Q: The target is a bacterial N-acetyltransferase domain-containing protein, with this sequence: MTFWTAWDGDALLGCGALKSLGADHGEIKSMRTARAHLRKGVPQAVLTVLLNEAERRGYARINLETGSSPAFLPAHALYARNGFARCGPFGDYLPNAFSVFMSKALPVRPAW

The starting binder is a nanobody, numbered sequentially along its chain: EVQLVESGGGLVQAGGSLRLSCVASGIIISKHTMAWYRQPPGNERDWVATILGRFTFYADSVKGRFTVSRDNAKNTLYLQMNSLEPEDTATYYCWDANTRIWGQGTLVTVSS

Here is the predicted structure of the unmutated complex.
Amino acid sequence: MTFWTAWDGDALLGCGALKSLGADHGEIKSMRTARAHLRKGVPQAVLTVLLNEAERRGYARINLETGSSPAFLPAHALYARNGFARCGPFGDYLPNAFSVFMSKALPVRPAW
Amino acid sequence: EVQLVESGGGLVQAGGSLRLSCVASGIIISKHTMAWYRQPPGNERDWVATILGRFTFYADSVKGRFTVSRDNAKNTLYLQMNSLEPEDTATYYCWDANTRIWGQGTLVTVSS
């Protein structure tokens, strides 16, 4: 699992992680923004960097799990405008009322 | 049309410093996600640092030693490398995530 931290100079702004699920499939985990730095575009910046690396690794698909409560509506909107769509549970996840699962297809690795 | 040209590589003793440059043409680097990668001899290309707007991102192995920056007037991306170690020996590549174009690379050799 690879972990990204976003900085502005020496200030830590937020983070995210990318985990391999095997078979050219990845999972985004640990998306967080520091409370002092909310509304500064940090989640979009972290997501952009994670997606770029997932494509460079040749992942064909990337998934995530997020919360289902209204507090997570901004996260759902972020993922949707970046091409994620709702999906069923993946990997070892089971369906439950507290989780929303989303998935995005990535461009296939170029024939070199 | 899009071209990235790295320079500034060379031989340096452990503990030393180098500044790499990547001159871009065909893009405006301030509007793109720009990154440095490195490929140690006999190994795969690894991520080093990314700049996206005002945000910077660093691999754990270089955080605190390396600084990514840019000069928008010169359309040039920089990597300042301090406290170099032999394990930093690699060919360093500039990458534009938006166009997926790589530079040709510049070799950095750190001797003990």

A: All structures and outcomes here are computed predictions, not measurements.

Q: Is predicted binding worse or better with T99N and R100Q in the binder's CDR3?

A: Better, so this candidate becomes the incumbent. Arg100 formed a salt bridge with the target's Glu55. Gln100 instead rests against Glu55 and Arg109 and hydrogen-bonds to Arg109 and the Asn52 backbone. Asn99 grazes Arg109, where Thr99 had no lasting contact. A neutral amide may suit this mix of charges, though neither mutation is tested alone.

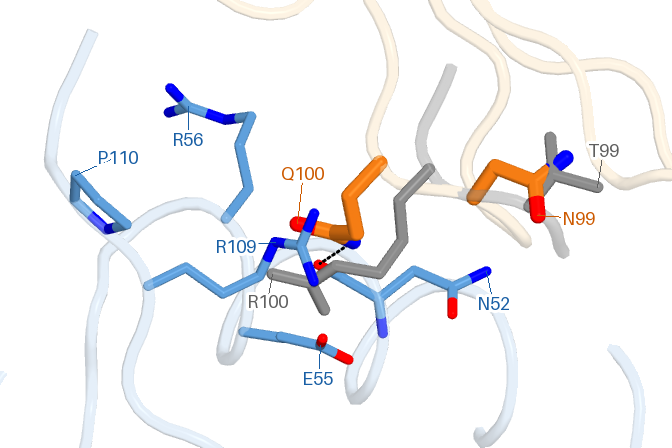
T99N and R100Q near the target's Asn52, Glu55 and Arg109, with old side chains gray, new ones orange and target residues blue. The close-ups each come from a single predicted structure, whose polar contacts are dashed; the description keeps to bonds found in a majority of the models.

Q: Is modelled binding diminished with T50F and Y58P in CDR2?

A: No, it is enhanced, and both mutations join the incumbent. Thr50 only brushed the target's Val49, whereas Phe50 packs against Val49 and Trp4. Pro58 settles onto the target's Trp7, which Tyr58 hardly reached. The added nonpolar contact seems to outweigh the costs: the binder's Phe57 leaves Trp4, its Arg54 and Gln100 lose hydrogen bonds to the target backbone, and its Asp46 nears the like-charged Glu53.

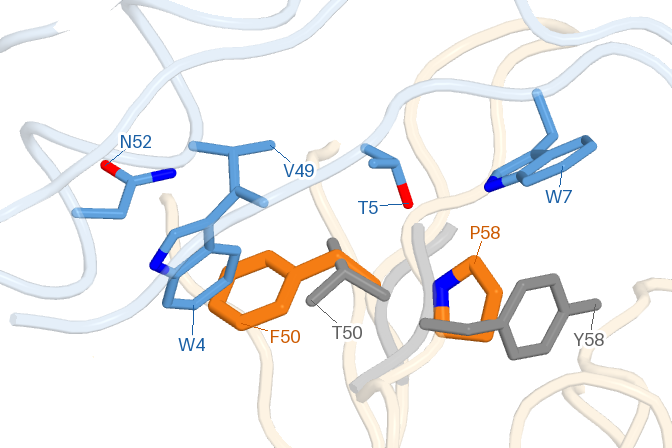
T50F and Y58P with the target's Trp4, Thr5, Trp7 and Val49.

Q: Tell me whether F50Q improves predicted affinity.

A: No, it drops sharply. Gln50 only skims the target's Trp4 and Val49, where Phe50 sat snugly. A polar amide is probably a poor substitute for a ring between these hydrophobic side chains.

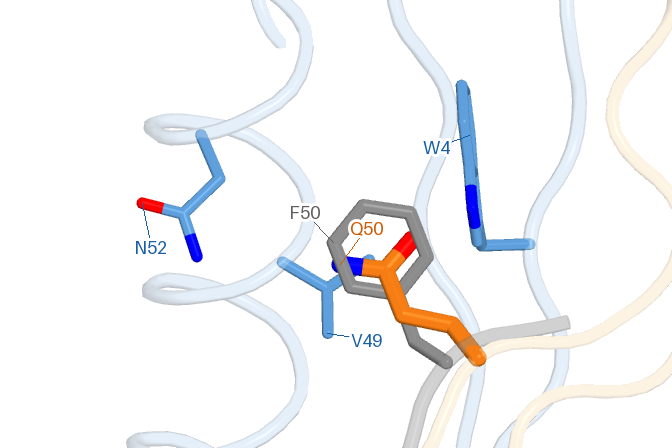
F50Q beside the target's Trp4, Val49 and Asn52.

Q: Assess whether T56S with F57M in CDR2 damages computed binding.

A: It does, severely, and no reliable pose emerges. In the incumbent, Thr56 makes a backbone-to-backbone hydrogen bond with the target's Trp7, while Phe57 lies against its Ala6, Ala45, Val46 and Val49. Flexible methionine may fill that space between strand and helix less well, but the two effects cannot be separated.

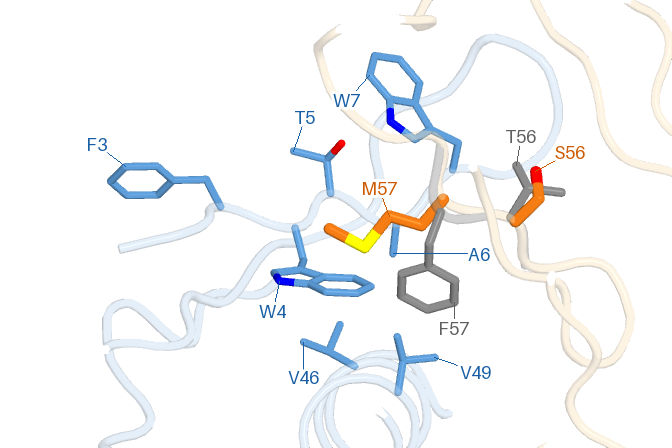
T56S and F57M laid onto the earlier pose, near the target's Ala6, Trp7, Val46 and Val49.

Q: Judge the candidate with F50V and L52Y: does predicted binding drop?

A: Yes, steeply, and the binder cannot be placed with confidence. Valine offers less surface than Phe50 to the target's Trp4 and Val49. Tyrosine may be too bulky where CDR2's Leu52 meets the target helix at Ala45 and Thr48.

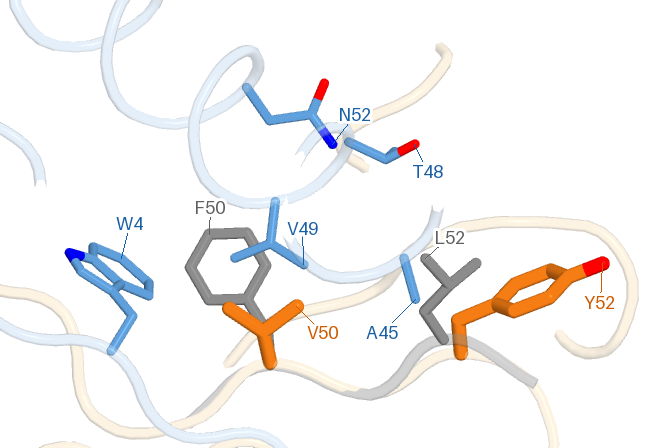
F50V and L52Y overlaid on the earlier pose, with the target's Trp4, Ala45, Thr48 and Val49.

Q: Is modelled binding worse or better with F57I?

A: Far worse, with no dependable pose. Isoleucine is hydrophobic too, so that property alone seems insufficient. Its branched shape presumably cannot match the fit of the flat Phe57 ring against the target's Ala6, Ala45, Val46 and Val49.

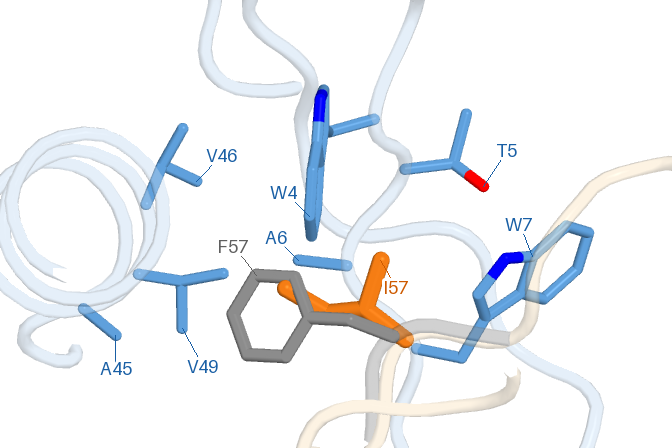
F57I on the earlier pose, among the target's Ala6, Ala45, Val46 and Val49.

Q: Is predicted binding diminished with T33S in CDR1 plus F50T?

A: Yes, it is diminished. Thr33 lightly touched the target's Thr48, Val49 and Asn52, and Ser33 keeps only the latter two. Thr50 meets Val49 but misses Trp4. The binder's Phe57 regains Trp4 and its Gln100 regains the bond to Asn52, apparently without making up the loss.

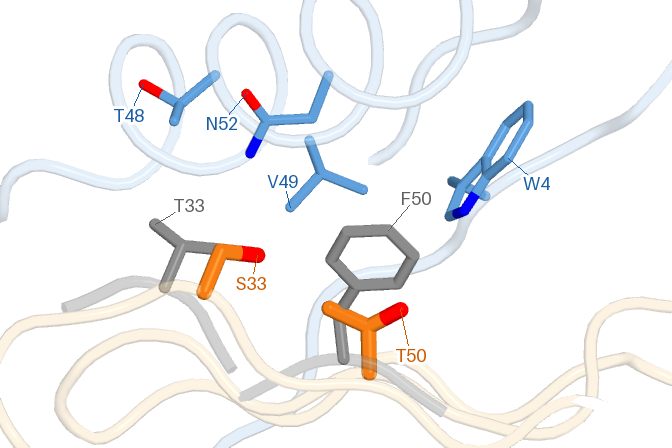
T33S and F50T near the target's Trp4, Thr48, Val49 and Asn52.

Q: Do L52W and F57M improve the expected affinity?

A: No, it falls a long way, and the pose becomes uncertain. Leu52 and Phe57 both lean on the target's helix around Ala45. Enlarging one while removing the other's ring may spoil that shared fit.

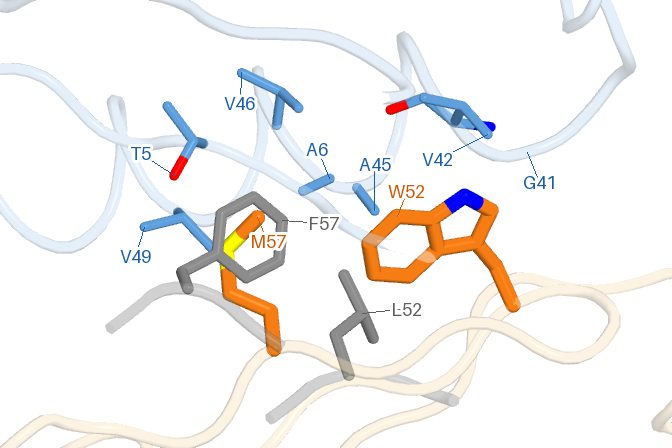
L52W and F57M with the target's Ala6, Ala45, Val46 and Val49.

Q: Assess whether T56I with F57W damages modelled binding.

A: It does, badly, leaving no trustworthy pose. Isoleucine could in principle keep Thr56's backbone bond to the target's Trp7. Tryptophan stays aromatic but may overfill the space Phe57 occupies, although this pair does not isolate the cause.

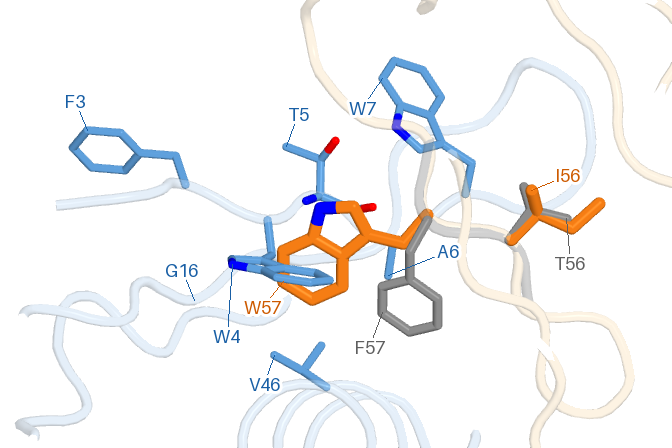
T56I and F57W superimposed on the earlier pose, by the target's Trp4, Ala6, Trp7 and Val46.

Q: Judge F50L with P58S: does computed binding drop?

A: Yes, greatly. Leu50 keeps the target's Val49 but loses Trp4, and Ser58 gives up Trp7 for a faint touch on Thr5. Gains elsewhere, including the binder's Trp47 against the target's Thr2, do not seem to offset weaker cover of both tryptophans.

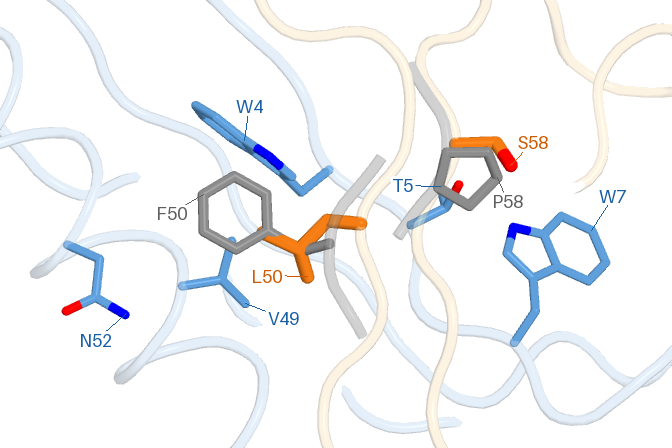
F50L and P58S beside the target's Trp4, Thr5, Trp7 and Val49.

Q: Is predicted binding worse or better with F55R in CDR2?

A: Much worse, and no convincing complex forms. Phe55 covers the target's Leu13, Gly41, Val42 and Ala45. Arginine would bring a charge into that nonpolar patch, where burying it is likely costly.

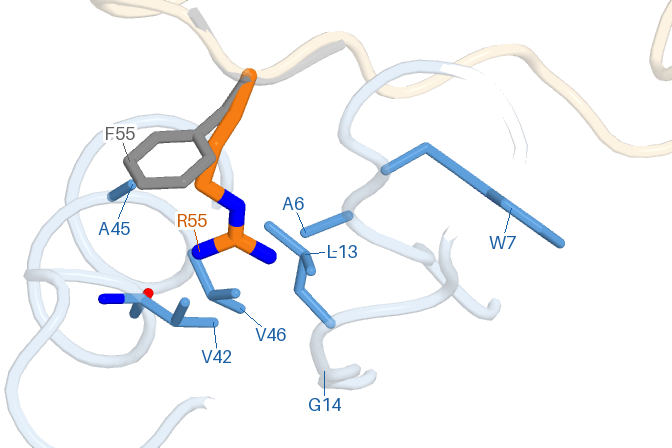
F55R placed on the earlier pose, near the target's Leu13, Val42 and Ala45.

Q: Is modelled binding diminished with F50V and P58Q?

A: Yes, diminished. Gln58 stays against the target's Trp7 and adds a backbone bond with Thr5, but Val50 holds only Val49 and loses Trp4. Because a pose survives here with Val50, L52Y may have contributed to the earlier loss of one.

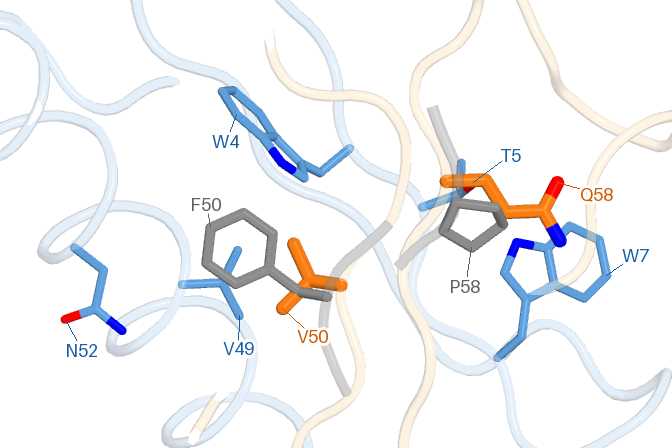
F50V and P58Q with the target's Trp4, Thr5, Trp7 and Val49.

Q: Tell me whether F57Y improves predicted affinity.

A: No, it plunges, with no credible pose. The only addition to the binder's Phe57 is a hydroxyl. The hydrophobic pocket formed by the target's Ala6, Ala45, Val46 and Val49 may offer it neither room nor a hydrogen-bond partner.

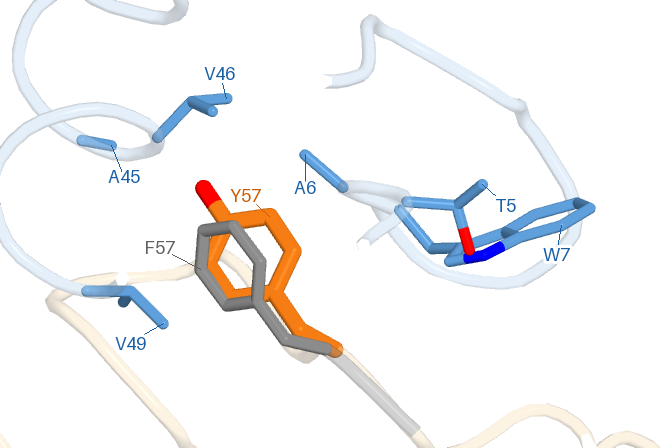
F57Y laid onto the earlier pose, amid the target's Ala6, Ala45, Val46 and Val49.

Q: Assess whether T56K damages computed binding.

A: It doesn't; binding is about the same, and the incumbent keeps Thr56. Lys56 makes the same bond with the target's Trp7. That bond joins the two backbones, which probably explains why such a different side chain is tolerated.

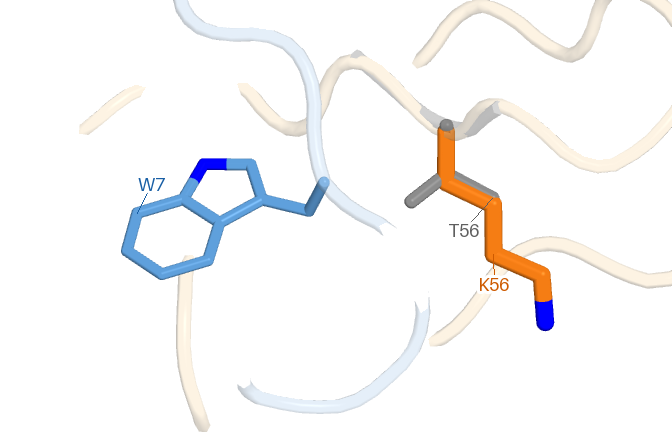
T56K next to the target's Trp7.

Q: Judge G53R in CDR2: does predicted binding drop?

A: No, it climbs, and this candidate is the new incumbent. Gly53 had no consistent contact, while Arg53 just reaches the target's loop at Lys40 and Gly41. Such light contact does not really explain the gain, though replacing glycine might steady the binder's loop.

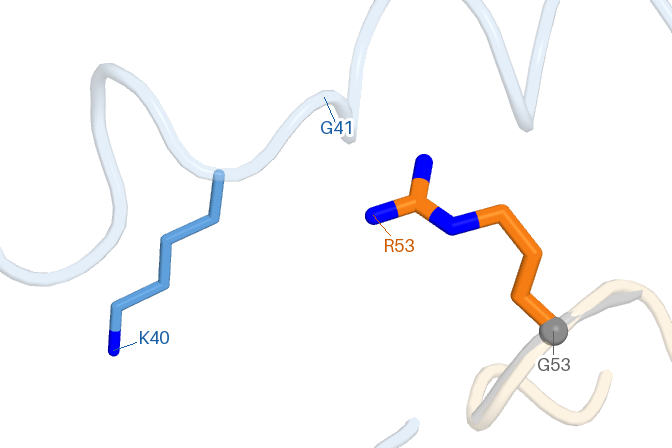
G53R near the target's Lys40 and Gly41.

Q: Is modelled binding worse or better with F50Y and F57I?

A: Far worse, without a reliable pose. Tyr50 would add a hydroxyl near the target's Trp4 and Val49, and Ile57 removes the ring lying between its strand and helix. F57I was already very harmful alone, so this says little about tyrosine.

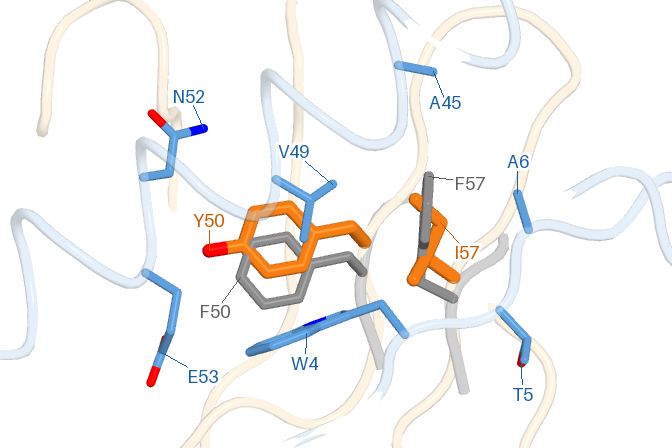
F50Y and F57I with the target's Trp4, Ala6, Ala45 and Val49.

Q: Is expected binding diminished with R53S and T56V?

A: Yes, heavily. Ser53 loses the light contact with the target's Lys40 and Gly41, while Val56 preserves the backbone bond to Trp7. The binder's Phe50 also slips off the target's Trp4, which may matter, but the changes at the mutated sites hardly account for so large a fall.

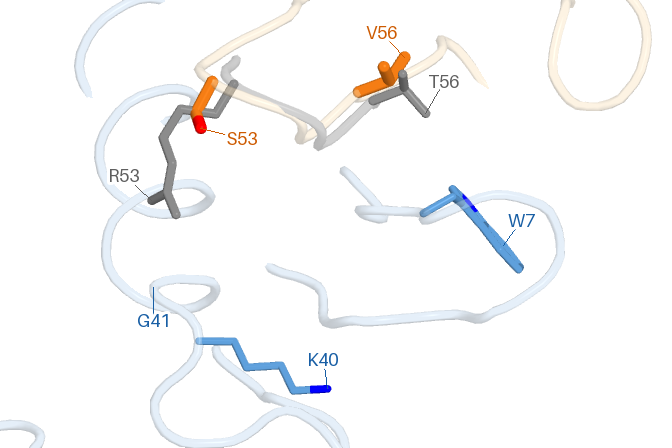
R53S and T56V beside the target's Trp7, Lys40 and Gly41.

Q: Do T33G and F55H improve predicted affinity?

A: No, it drops sharply, and the binder's placement is uncertain. Gly33 removes a side chain that brushed the target's helix. His55 keeps a ring, but a smaller, more polar one that probably suits the target's Leu13 and Val42 less well. Either mutation could contribute.

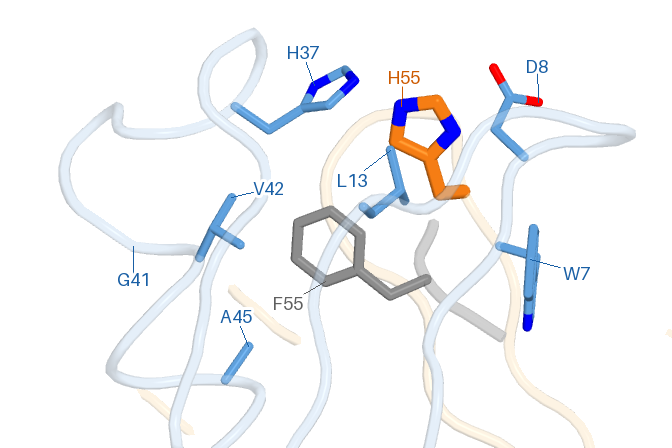
F55H near the target's Leu13, Gly41, Val42 and Ala45.

Q: Assess whether F55V with P58R damages modelled binding.

A: It does, severely. Val55 keeps the target's Leu13 but loses Gly41, Val42 and Ala45. Arg58 retains Trp7 and gains a backbone bond with Thr5, yet the binder's Phe50 leaves Trp4 and its Phe57 leaves Thr5. Lost packing is the likely cause.

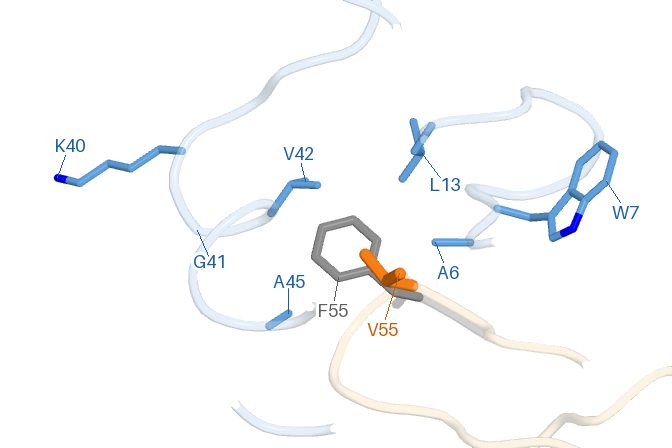
F55V with the target's Leu13, Gly41, Val42 and Ala45.

Q: Which design is best overall?

A: The incumbent carrying T50F, G53R, Y58P, T99N and R100Q. It is predicted to bind far better than the starting design, with a confidently modelled interface.

Its sequence is: EVQLVESGGGLVQAGGSLRLSCVASGIIISKHTMAWYRQPPGNERDWVAFILRRFTFPADSVKGRFTVSRDNAKNTLYLQMNSLEPEDTATYYCWDANNQIWGQGTLVTVSS

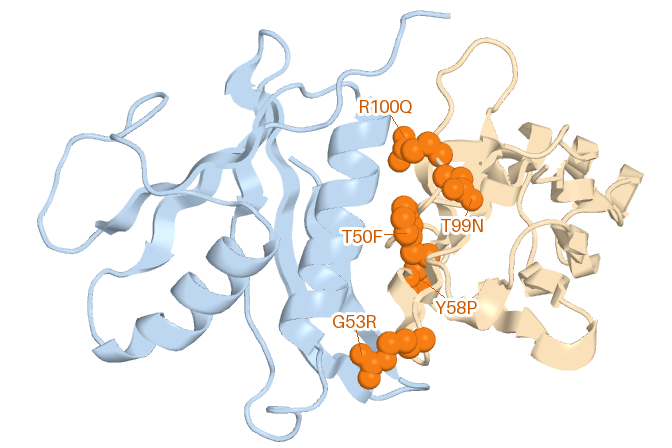
The whole final complex, with the target pale blue, the binder pale orange and side chains that differ from the start as orange spheres.

Q: What does this target want from a binder?

A: The predictions favor closely fitted hydrophobic side chains in CDR2. Phe50 spans the target's Trp4 and Val49, Phe55 covers its Leu13 and Val42, and Phe57 sits between its Ala6 and the helix bearing Ala45, Val46 and Val49. Leu52 against that helix and Pro58 against Trp7 complete the patch, though neither is tested alone. Position 56 supplies a backbone bond and accepts lysine as well as threonine.

Around this core, they favor arginine at binder position 53 and, as a pair, asparagine and glutamine at 99 and 100. The final model also keeps the binder's Arg54 in a salt bridge with the target's Asp8, and its framework Tyr37 hydrogen-bonded to the target's Glu53 and Arg56.

They argue against smaller or more polar residues at binder positions 50 and 55, and tentatively against large rings at 52. Every candidate that replaces Phe57 fares far worse, even when the change is a single hydroxyl.